Designing a minibinder against FlgB

The target is the flagellar basal body rod protein FlgB from Buchnera aphidicola.

Target sequence: MFVFGFEQQLQMKQEILNLRSLEEELIASNIANVNTKNYKSRHINFTNELNKIKLKNSTKEMFLESKKTSDKHFSFNIQNNMVQPSIYISNSNVDQNGNTVNMNQERMKFVKNSLKYQEEIALLNKEIKNINLVI

Starting binder sequence: MSPFAELVRIADDPSLSENARGTARLAVRVIRLLMAADGDGDLDEEEQFERIYPKMSRPLRIVMNAAFDRAAEDANN

Co-folded model of the target and the binder:
Amino acid sequence: MFVFGFEQQLQMKQEILNLRSLEEELIASNIANVNTKNYKSRHINFTNELNKIKLKNSTKEMFLESKKTSDKHFSFNIQNNMVQPSIYISNSNVDQNGNTVNMNQERMKFVKNSLKYQEEIALLNKEIKNINLVI
Amino acid sequence: MSPFAELVRIADDPSLSENARGTARLAVRVIRLLMAADGDGDLDEEEQFERIYPKMSRPLRIVMNAAFDRAAEDANN
Repeated sequence: MFVFGFEQQLQMKQEILNLRSLEEELIASNIANVNTKNYKSRHINFTNELNKIKLKNSTKEMFLESKKTSDKHFSFNIQNNMVQPSIYISNSNVDQNGNTVNMNQERMKFVKNSLKYQEEIALLNKEIKNINLVI
Repeated sequence: MSPFAELVRIADDPSLSENARGTARLAVRVIRLLMAADGDGDLDEEEQFERIYPKMSRPLRIVMNAAFDRAAEDANN
């Protein structure tokens, strides 16, 4: 049985988990520095970074599908570039210590991201278990 | 006293600042999420924590240690 999309989906899930791990690191650092003079909180736009990952994987799938159906010599550079998340620094809502950490926001993001990470791990484990049952 | 029991104590200690209590509550909340995901309802929380503690992510350890540091700072003031 041909399972073209499995390796692609596994790679995409790994990239998403890496993105969540990066976000968790940034949130934890912001929380640890809530009282640090002149600290500027660090963030990623998770939705935008997730869309970059999805677009990259859709482009790769289209290229592989095209290569499978063509018998012509076609020079096509497979994109080797890994998606690099864009980290931005908050310069708004500066407190008297020059600090931009919004502790209420960071706490909520930490719980949400931790939950999403566990959900994605659970879905990955279910996918692996389902493959074993088919064999 | 385990680190989890200490977090719970800090979270409930009215003599500590909200900076310490709030950070401890956050750590406890996420640790309990991990306990629920682990799925063994027959173990008590300390036994569940012993299963989770060796595998705790670096970010969660940072938040836990921040709670401890803040509680220590409050006690010294």

Every structure and binding outcome here is predicted by computer, and none is measured in a lab.

Problem: Does N19R+L33T make the starting design a weaker binder of FlgB?

Solution: Yes, it is predicted to be far weaker. The binder's Asn19 originally grazes the target's Val34 and Asn35, and its Leu33 brushes the target's Val111. The variant has no reliable bound structure, so contacts cannot show which mutation does the damage. The starting design remains the current lead.

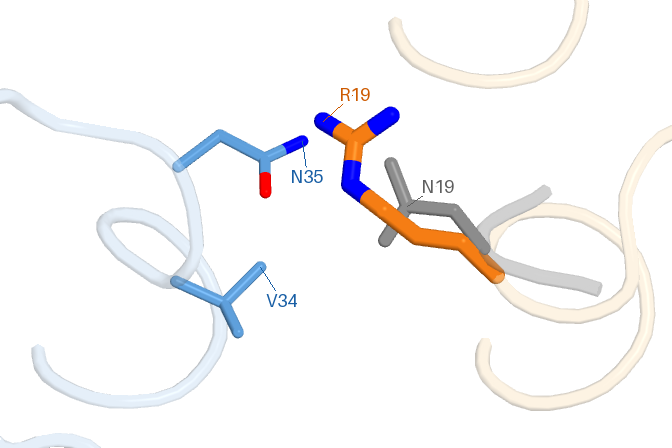
N19R near the target's Val34 and Asn35, with the old side chain in gray, the new one in orange and target residues in blue. Throughout, dashed lines are the polar contacts of just the one model drawn; the text counts only contacts that most of the models share.

Problem: Tighter or looser binding after L26K+P59M?

Solution: Much looser, the prediction says, and neither mutation is kept. In the current lead, Leu26 rests against FlgB's Arg107 and Phe110, and Pro59 against its Glu24 and Glu25. The variant cannot be placed with confidence. Lysine would bring a positive charge close to an arginine, a plausible penalty, but the methionine could matter too.

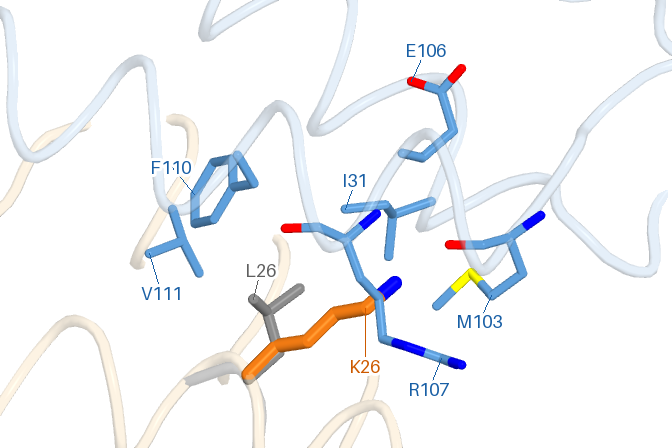
L26K overlaid on the earlier design's pose, with target residues including Arg107 and Phe110.

Problem: Suppose someone swaps in L26Q+L60F. Is that an upgrade for binding?

Solution: No, it is a steep predicted downgrade, and the current lead stands. The binder's Leu26 and Leu60 both lie against the ring of FlgB's Phe110. Making one polar and the other bulkier may spoil that hydrophobic fit, though without a dependable structure for the variant this is only an inference.

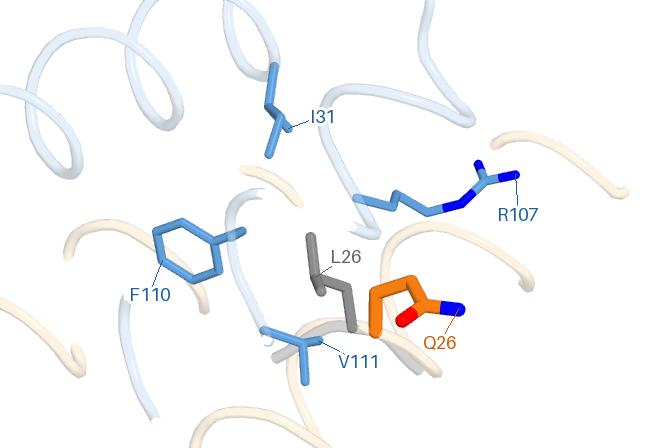
L26Q laid onto the earlier pose, near the target's Ile31, Arg107, Phe110 and Val111.

Problem: Does R58K+V63N weaken binding?

Solution: Yes, predicted binding falls sharply, and the pair is dropped. The binder's Arg58 forms a salt bridge with FlgB's Glu25, while its Val63 nestles among the target's Ala28, Ile31 and Phe110. No convincing complex emerges for the variant. Lysine preserves the charge, so the polar asparagine in a greasy patch is the likelier culprit, but neither is tested alone.

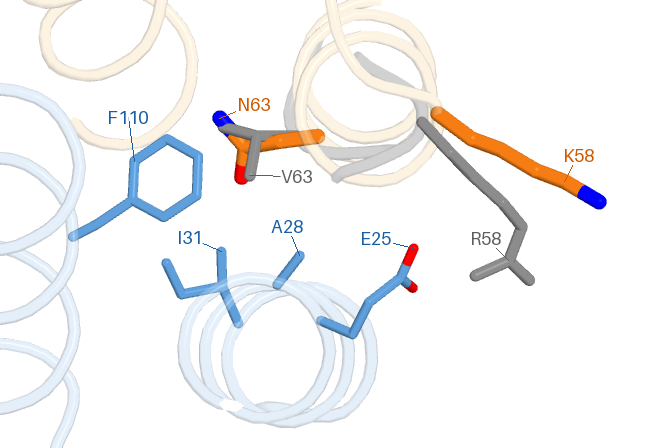
R58K+V63N on the earlier pose, beside the target's Glu25, Ala28, Ile31 and Phe110.

Problem: Is binding tighter or looser with V8L+A75R?

Solution: Tighter, according to the prediction. Position 8 is in the binder's first helix and position 75 in its fourth, and neither keeps up contact with FlgB before or after. The contacts therefore don't explain the gain. Leucine's greater taste for helices than valine's might steady the fold, but that is a guess. This variant becomes the current lead, carrying both mutations forward.

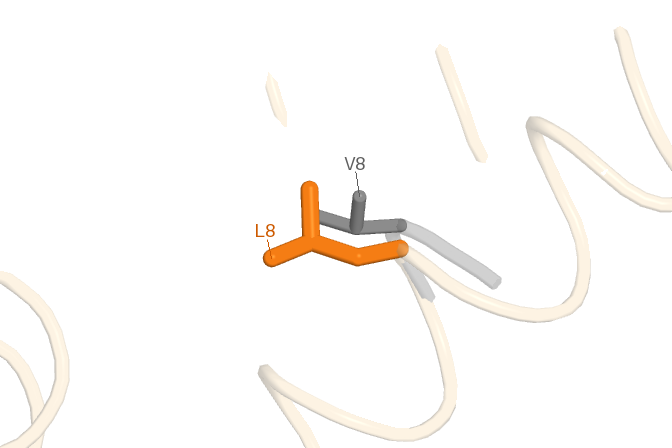
V8L, with no target residue close enough to draw.

Problem: Suppose R58M goes in. Would that be an upgrade?

Solution: No, it is modelled as a large downgrade, so the binder keeps Arg58. Methionine is long and flexible but uncharged. It loses the salt bridge to FlgB's Glu25 and finds no lasting contact in its place, which suggests that length alone cannot do arginine's job.

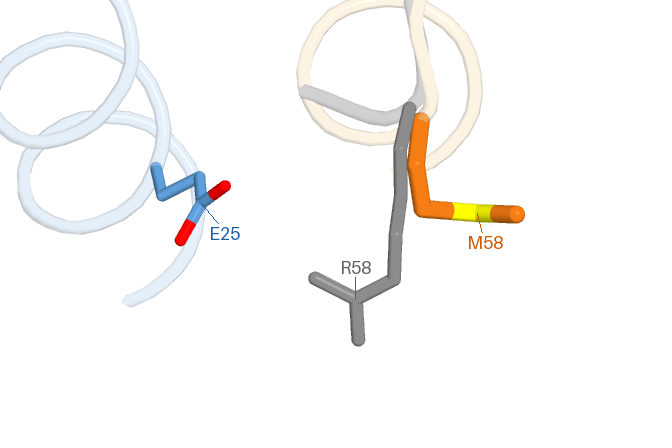
R58M beside the target's Glu25.

Problem: Does I62M make this a weaker binder?

Solution: Yes, weaker in the prediction, and it is set aside. Ile62, on the binder's fourth helix, sits against FlgB's Ala28. Methionine keeps that contact and reaches the target's Ser29, while the binder's Ala66 settles onto the target's Ala32. The loss despite wider contact hints that a compact, branched side chain suits this spot better than a flexible one.

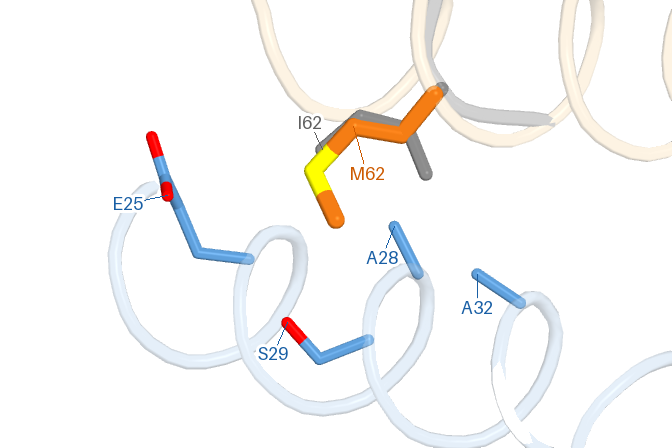
I62M with the target's Glu25, Ala28, Ser29 and Ala32.

Problem: Tighter or looser after R58N?

Solution: Looser, as computed, and the current lead is unchanged. Short, neutral asparagine gives up the salt bridge with FlgB's Glu25 and holds no other steady contact. A polar and a nonpolar replacement now both lose ground, pointing to the charge pair as what matters. The contacts don't say why asparagine costs less than methionine.

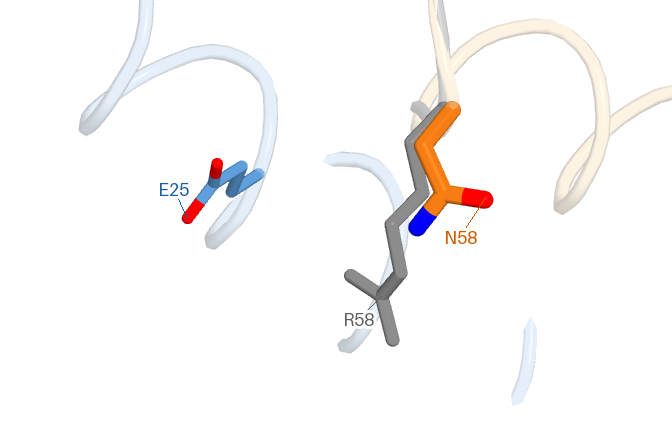
R58N beside the target's Glu25.

Problem: Would swapping in R29H+L60I be an upgrade?

Solution: No, the prediction is more of a wash, and neither is adopted. The binder's His29 leans on FlgB's Val111, as the arginine does. At position 60, leucine's firm contact with the target's Phe110 gives way to isoleucine's light touch on that ring and on Glu24. The binder's Ala66 gains contact with the target's Ala32, which might offset the looser fit.

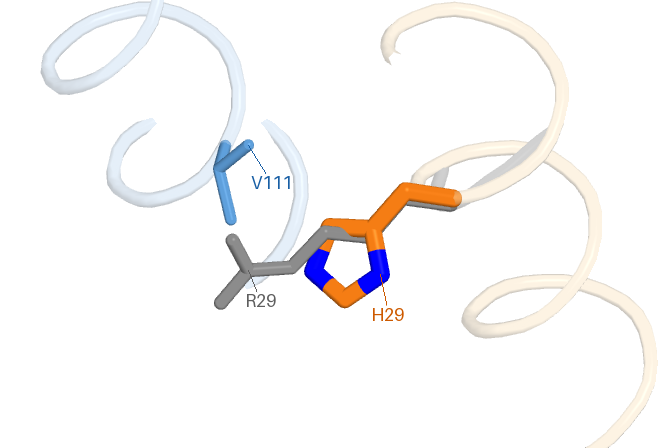
R29H next to the target's Val111.

Problem: Does L33M make the design a weaker binder?

Solution: No, it is predicted to make a stronger one. In the current lead, Leu33 on the second helix only skims FlgB's Val111 and Leu115. Methionine packs properly against the target's Ser114 and Leu115, probably because its unbranched chain reaches farther.

The binder's Ala66 also meets the target's Ala32, but that contact appears in earlier variants that bring no gain, so the new packing at position 33 is the better explanation. L33M joins V8L+A75R in the current lead.

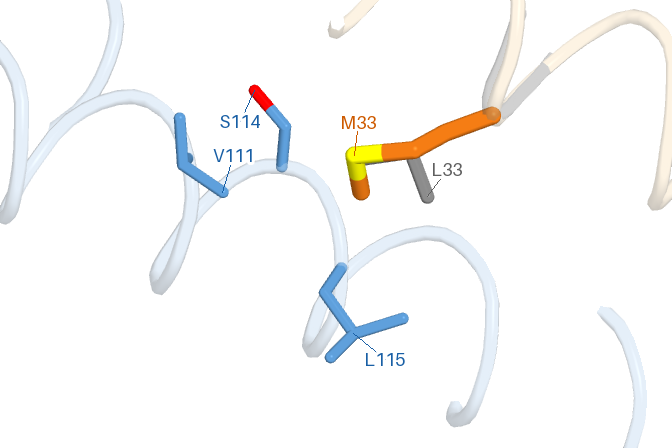
L33M with the target's Val111, Ser114 and Leu115.

Problem: Tighter or looser binding with L26F+V63H?

Solution: Far looser by prediction, so both are discarded. The binder's Leu26 normally contacts FlgB's Arg107 and Phe110, and its Val63 fits against the target's Ala28, Ile31 and Phe110. Larger, rigid rings may crowd this patch, but the variant yields no trustworthy arrangement, and the blame cannot be divided.

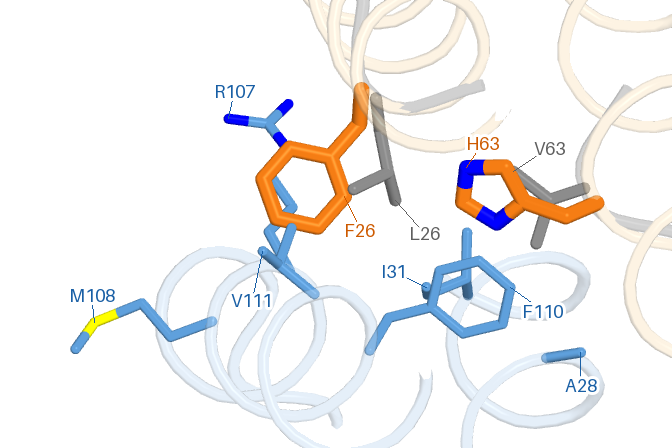
L26F+V63H superimposed on the earlier pose, with target residues including Ala28, Ile31, Arg107 and Phe110.

Problem: Suppose someone introduces P59V+L60M. Is that a step up?

Solution: No, it is a long step down in predicted binding, and the current lead stays. The binder's Pro59 lies against FlgB's Glu24 and Glu25, and its Leu60 against the target's Phe110. Where the variant would sit is uncertain. Replacing proline could alter the backbone near the start of the fourth helix, or methionine could fit the ring poorly.

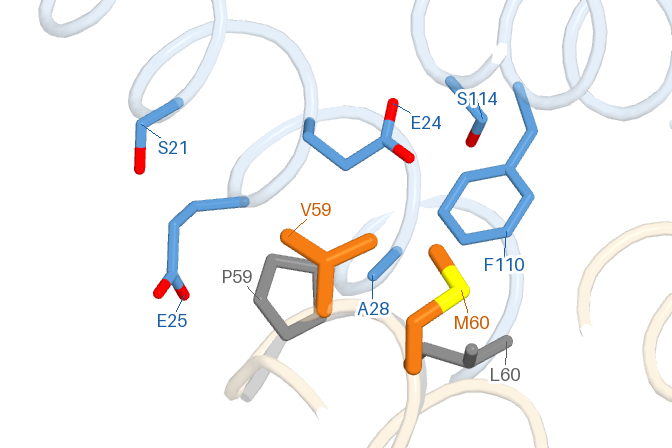
P59V+L60M placed on the earlier pose, with target residues including Glu24, Glu25 and Phe110.

Problem: Does L34Q weaken the binder's hold?

Solution: No, predicted binding is about the same, and the binder retains Leu34. Leucine packs against FlgB's Gln118, whereas glutamine only grazes it. Elsewhere, the binder's Pro59 picks up the target's Phe110. Either the packing at position 34 contributes little or the new contact makes up for it.

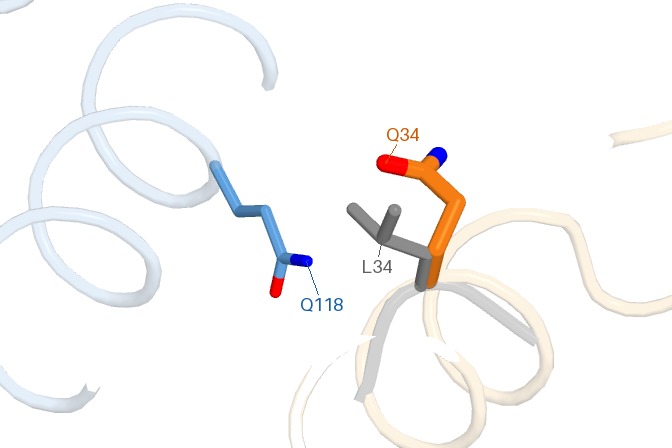
L34Q beside the target's Gln118.

Problem: Tighter or looser after R29Q?

Solution: Neither, really, in the prediction, so it is not carried forward. Glutamine rests on FlgB's Val111 just as the binder's Arg29 does. A valine side chain has no charge to pair with, so arginine's positive tip seems unnecessary here.

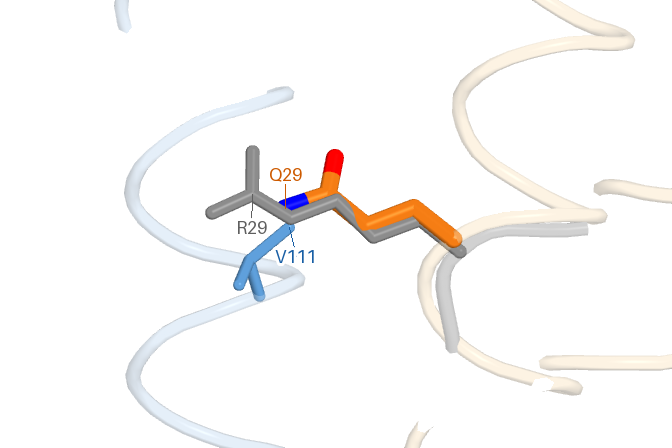
R29Q next to the target's Val111.

Problem: Suppose L34Q+P59A is swapped in. Would that be an upgrade?

Solution: No, it is modelled as a wash, and the current lead holds. The binder's Gln34 again makes only glancing contact with FlgB's Gln118, while alanine keeps proline's contacts with the target's Glu24 and Glu25. The proline ring thus appears dispensable, at least when something small replaces it.

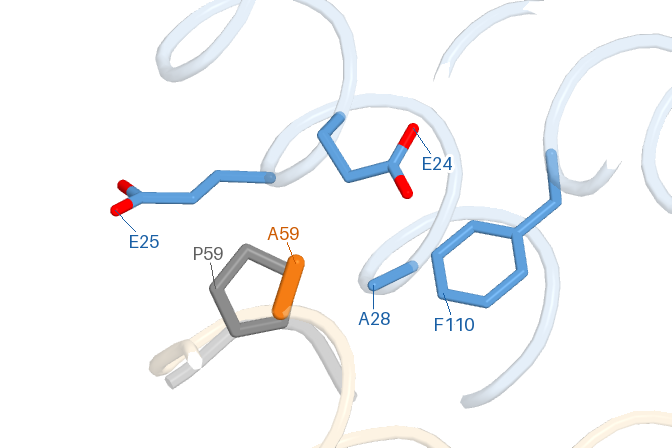
P59A with the target's Glu24, Glu25, Ala28 and Phe110.

Problem: Does L60A make this a weaker binder of FlgB?

Solution: Yes, the prediction is much weaker, and the binder keeps Leu60. Leucine presses against FlgB's Phe110, which alanine scarcely reaches. The binder's Met33 also loses the target's Ser114, and a new contact from its Pro59 to the ring does not rescue the variant. Since isoleucine is tolerated alongside R29H despite a light touch, hydrophobic bulk here may support the surrounding interface as well as covering the ring.

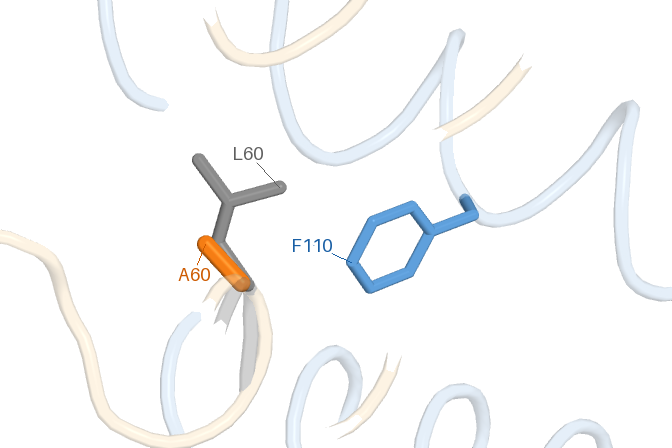
L60A beside the target's Phe110.

Problem: Is binding tighter or looser after M56L+D69N?

Solution: Neither, as far as the prediction can tell, and the pair is left out. The binder's Met56 is in a loop and its Asp69 in the fourth helix. Neither position consistently touches FlgB with the old or new side chain, which fits the outcome.

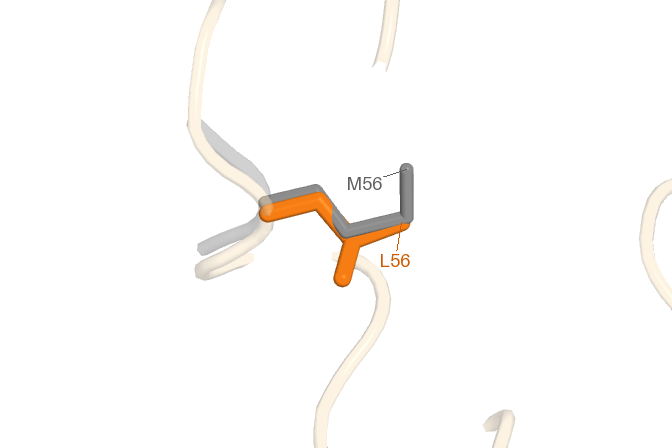
M56L, with no target residue near enough to show.

Problem: Would R29Q+Y53E be an upgrade for binding?

Solution: No, the computed result is roughly even, leaving the current lead in place. The binder's Gln29 preserves the contact with FlgB's Val111, which its Met33 now touches too. Position 53, in the binder's third helix, has no steady partner on the target as tyrosine or glutamate, which may be why so big a chemical change passes quietly.

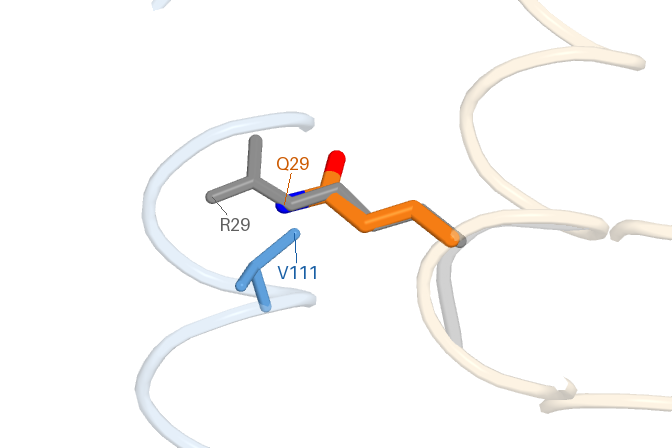
R29Q shown with the target's Val111.

Problem: Does R29G weaken binding?

Solution: No, predicted binding is essentially unchanged, and the mutation is not kept. Glycine removes the side chain and its contact with FlgB's Val111, while the binder's Pro59 gains contact with the target's Phe110. Together with the histidine and glutamine variants, this suggests that position 29 touches the target without contributing much.

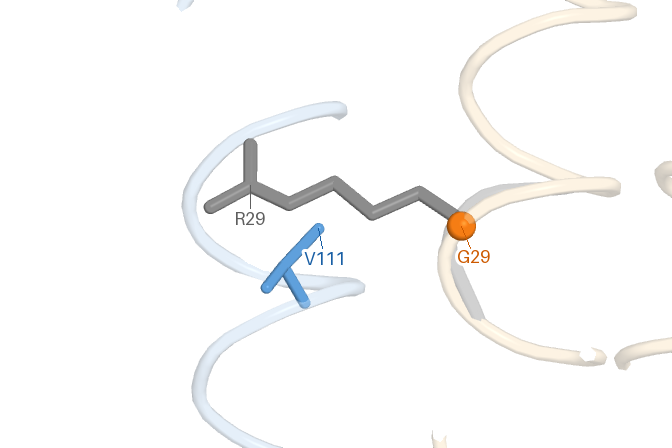
R29G near the target's Val111.

The best design overall is V8L+L33M+A75R. It is predicted to bind far better than the starting design, and its interface is modelled with confidence.

Final binder sequence: MSPFAELLRIADDPSLSENARGTARLAVRVIRMLMAADGDGDLDEEEQFERIYPKMSRPLRIVMNAAFDRAAEDRNN

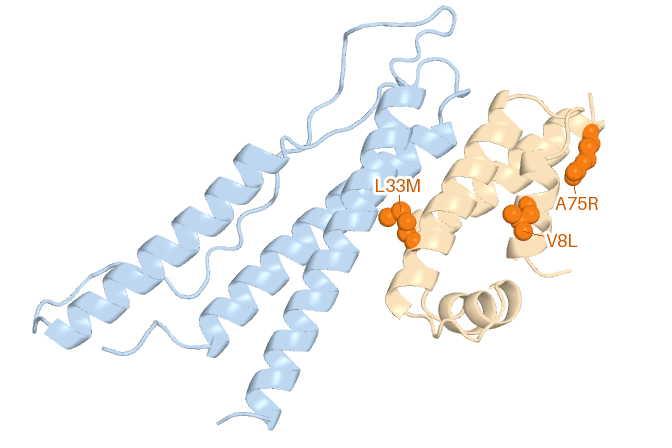
The whole final complex, with FlgB in pale blue, the binder in pale orange and the side chains of V8L+L33M+A75R as orange spheres.

The predictions favor a binder whose second and fourth helices surround FlgB's Phe110 with medium-sized aliphatic side chains. The binder's Leu26, Val30, Leu60 and Val63 fill that role. The evidence is cleanest at position 60, where alanine appears too small. Polar residues and rings at positions 26 and 63 also look risky, though they are tried only in pairs of mutations, and Val30 is never varied.

Around that center, the predictions favor arginine at binder position 58 to pair with FlgB's Glu25, so neutral replacements there are best avoided. They prefer isoleucine to methionine at 62, against the target's Ala28, but methionine to leucine at 33, where it reaches the target's Ser114 and Leu115. The final model also has hydrogen bonds from the binder's Asn19 to FlgB's Asn35 and from the binder's Arg70 to the backbone of FlgB's Ile31, though no variant isolates their worth.

Binder positions 29, 34, 53, 56 and 69 tolerate the replacements tried, and 59 accepts alanine. V8L+A75R is favored as a pair, for reasons the contacts leave open. Above all, the predictions favor keeping the snug hydrophobic cover on FlgB's Phe110, a salt bridge to its Glu25, and a nonpolar side chain long enough to reach its Leu115.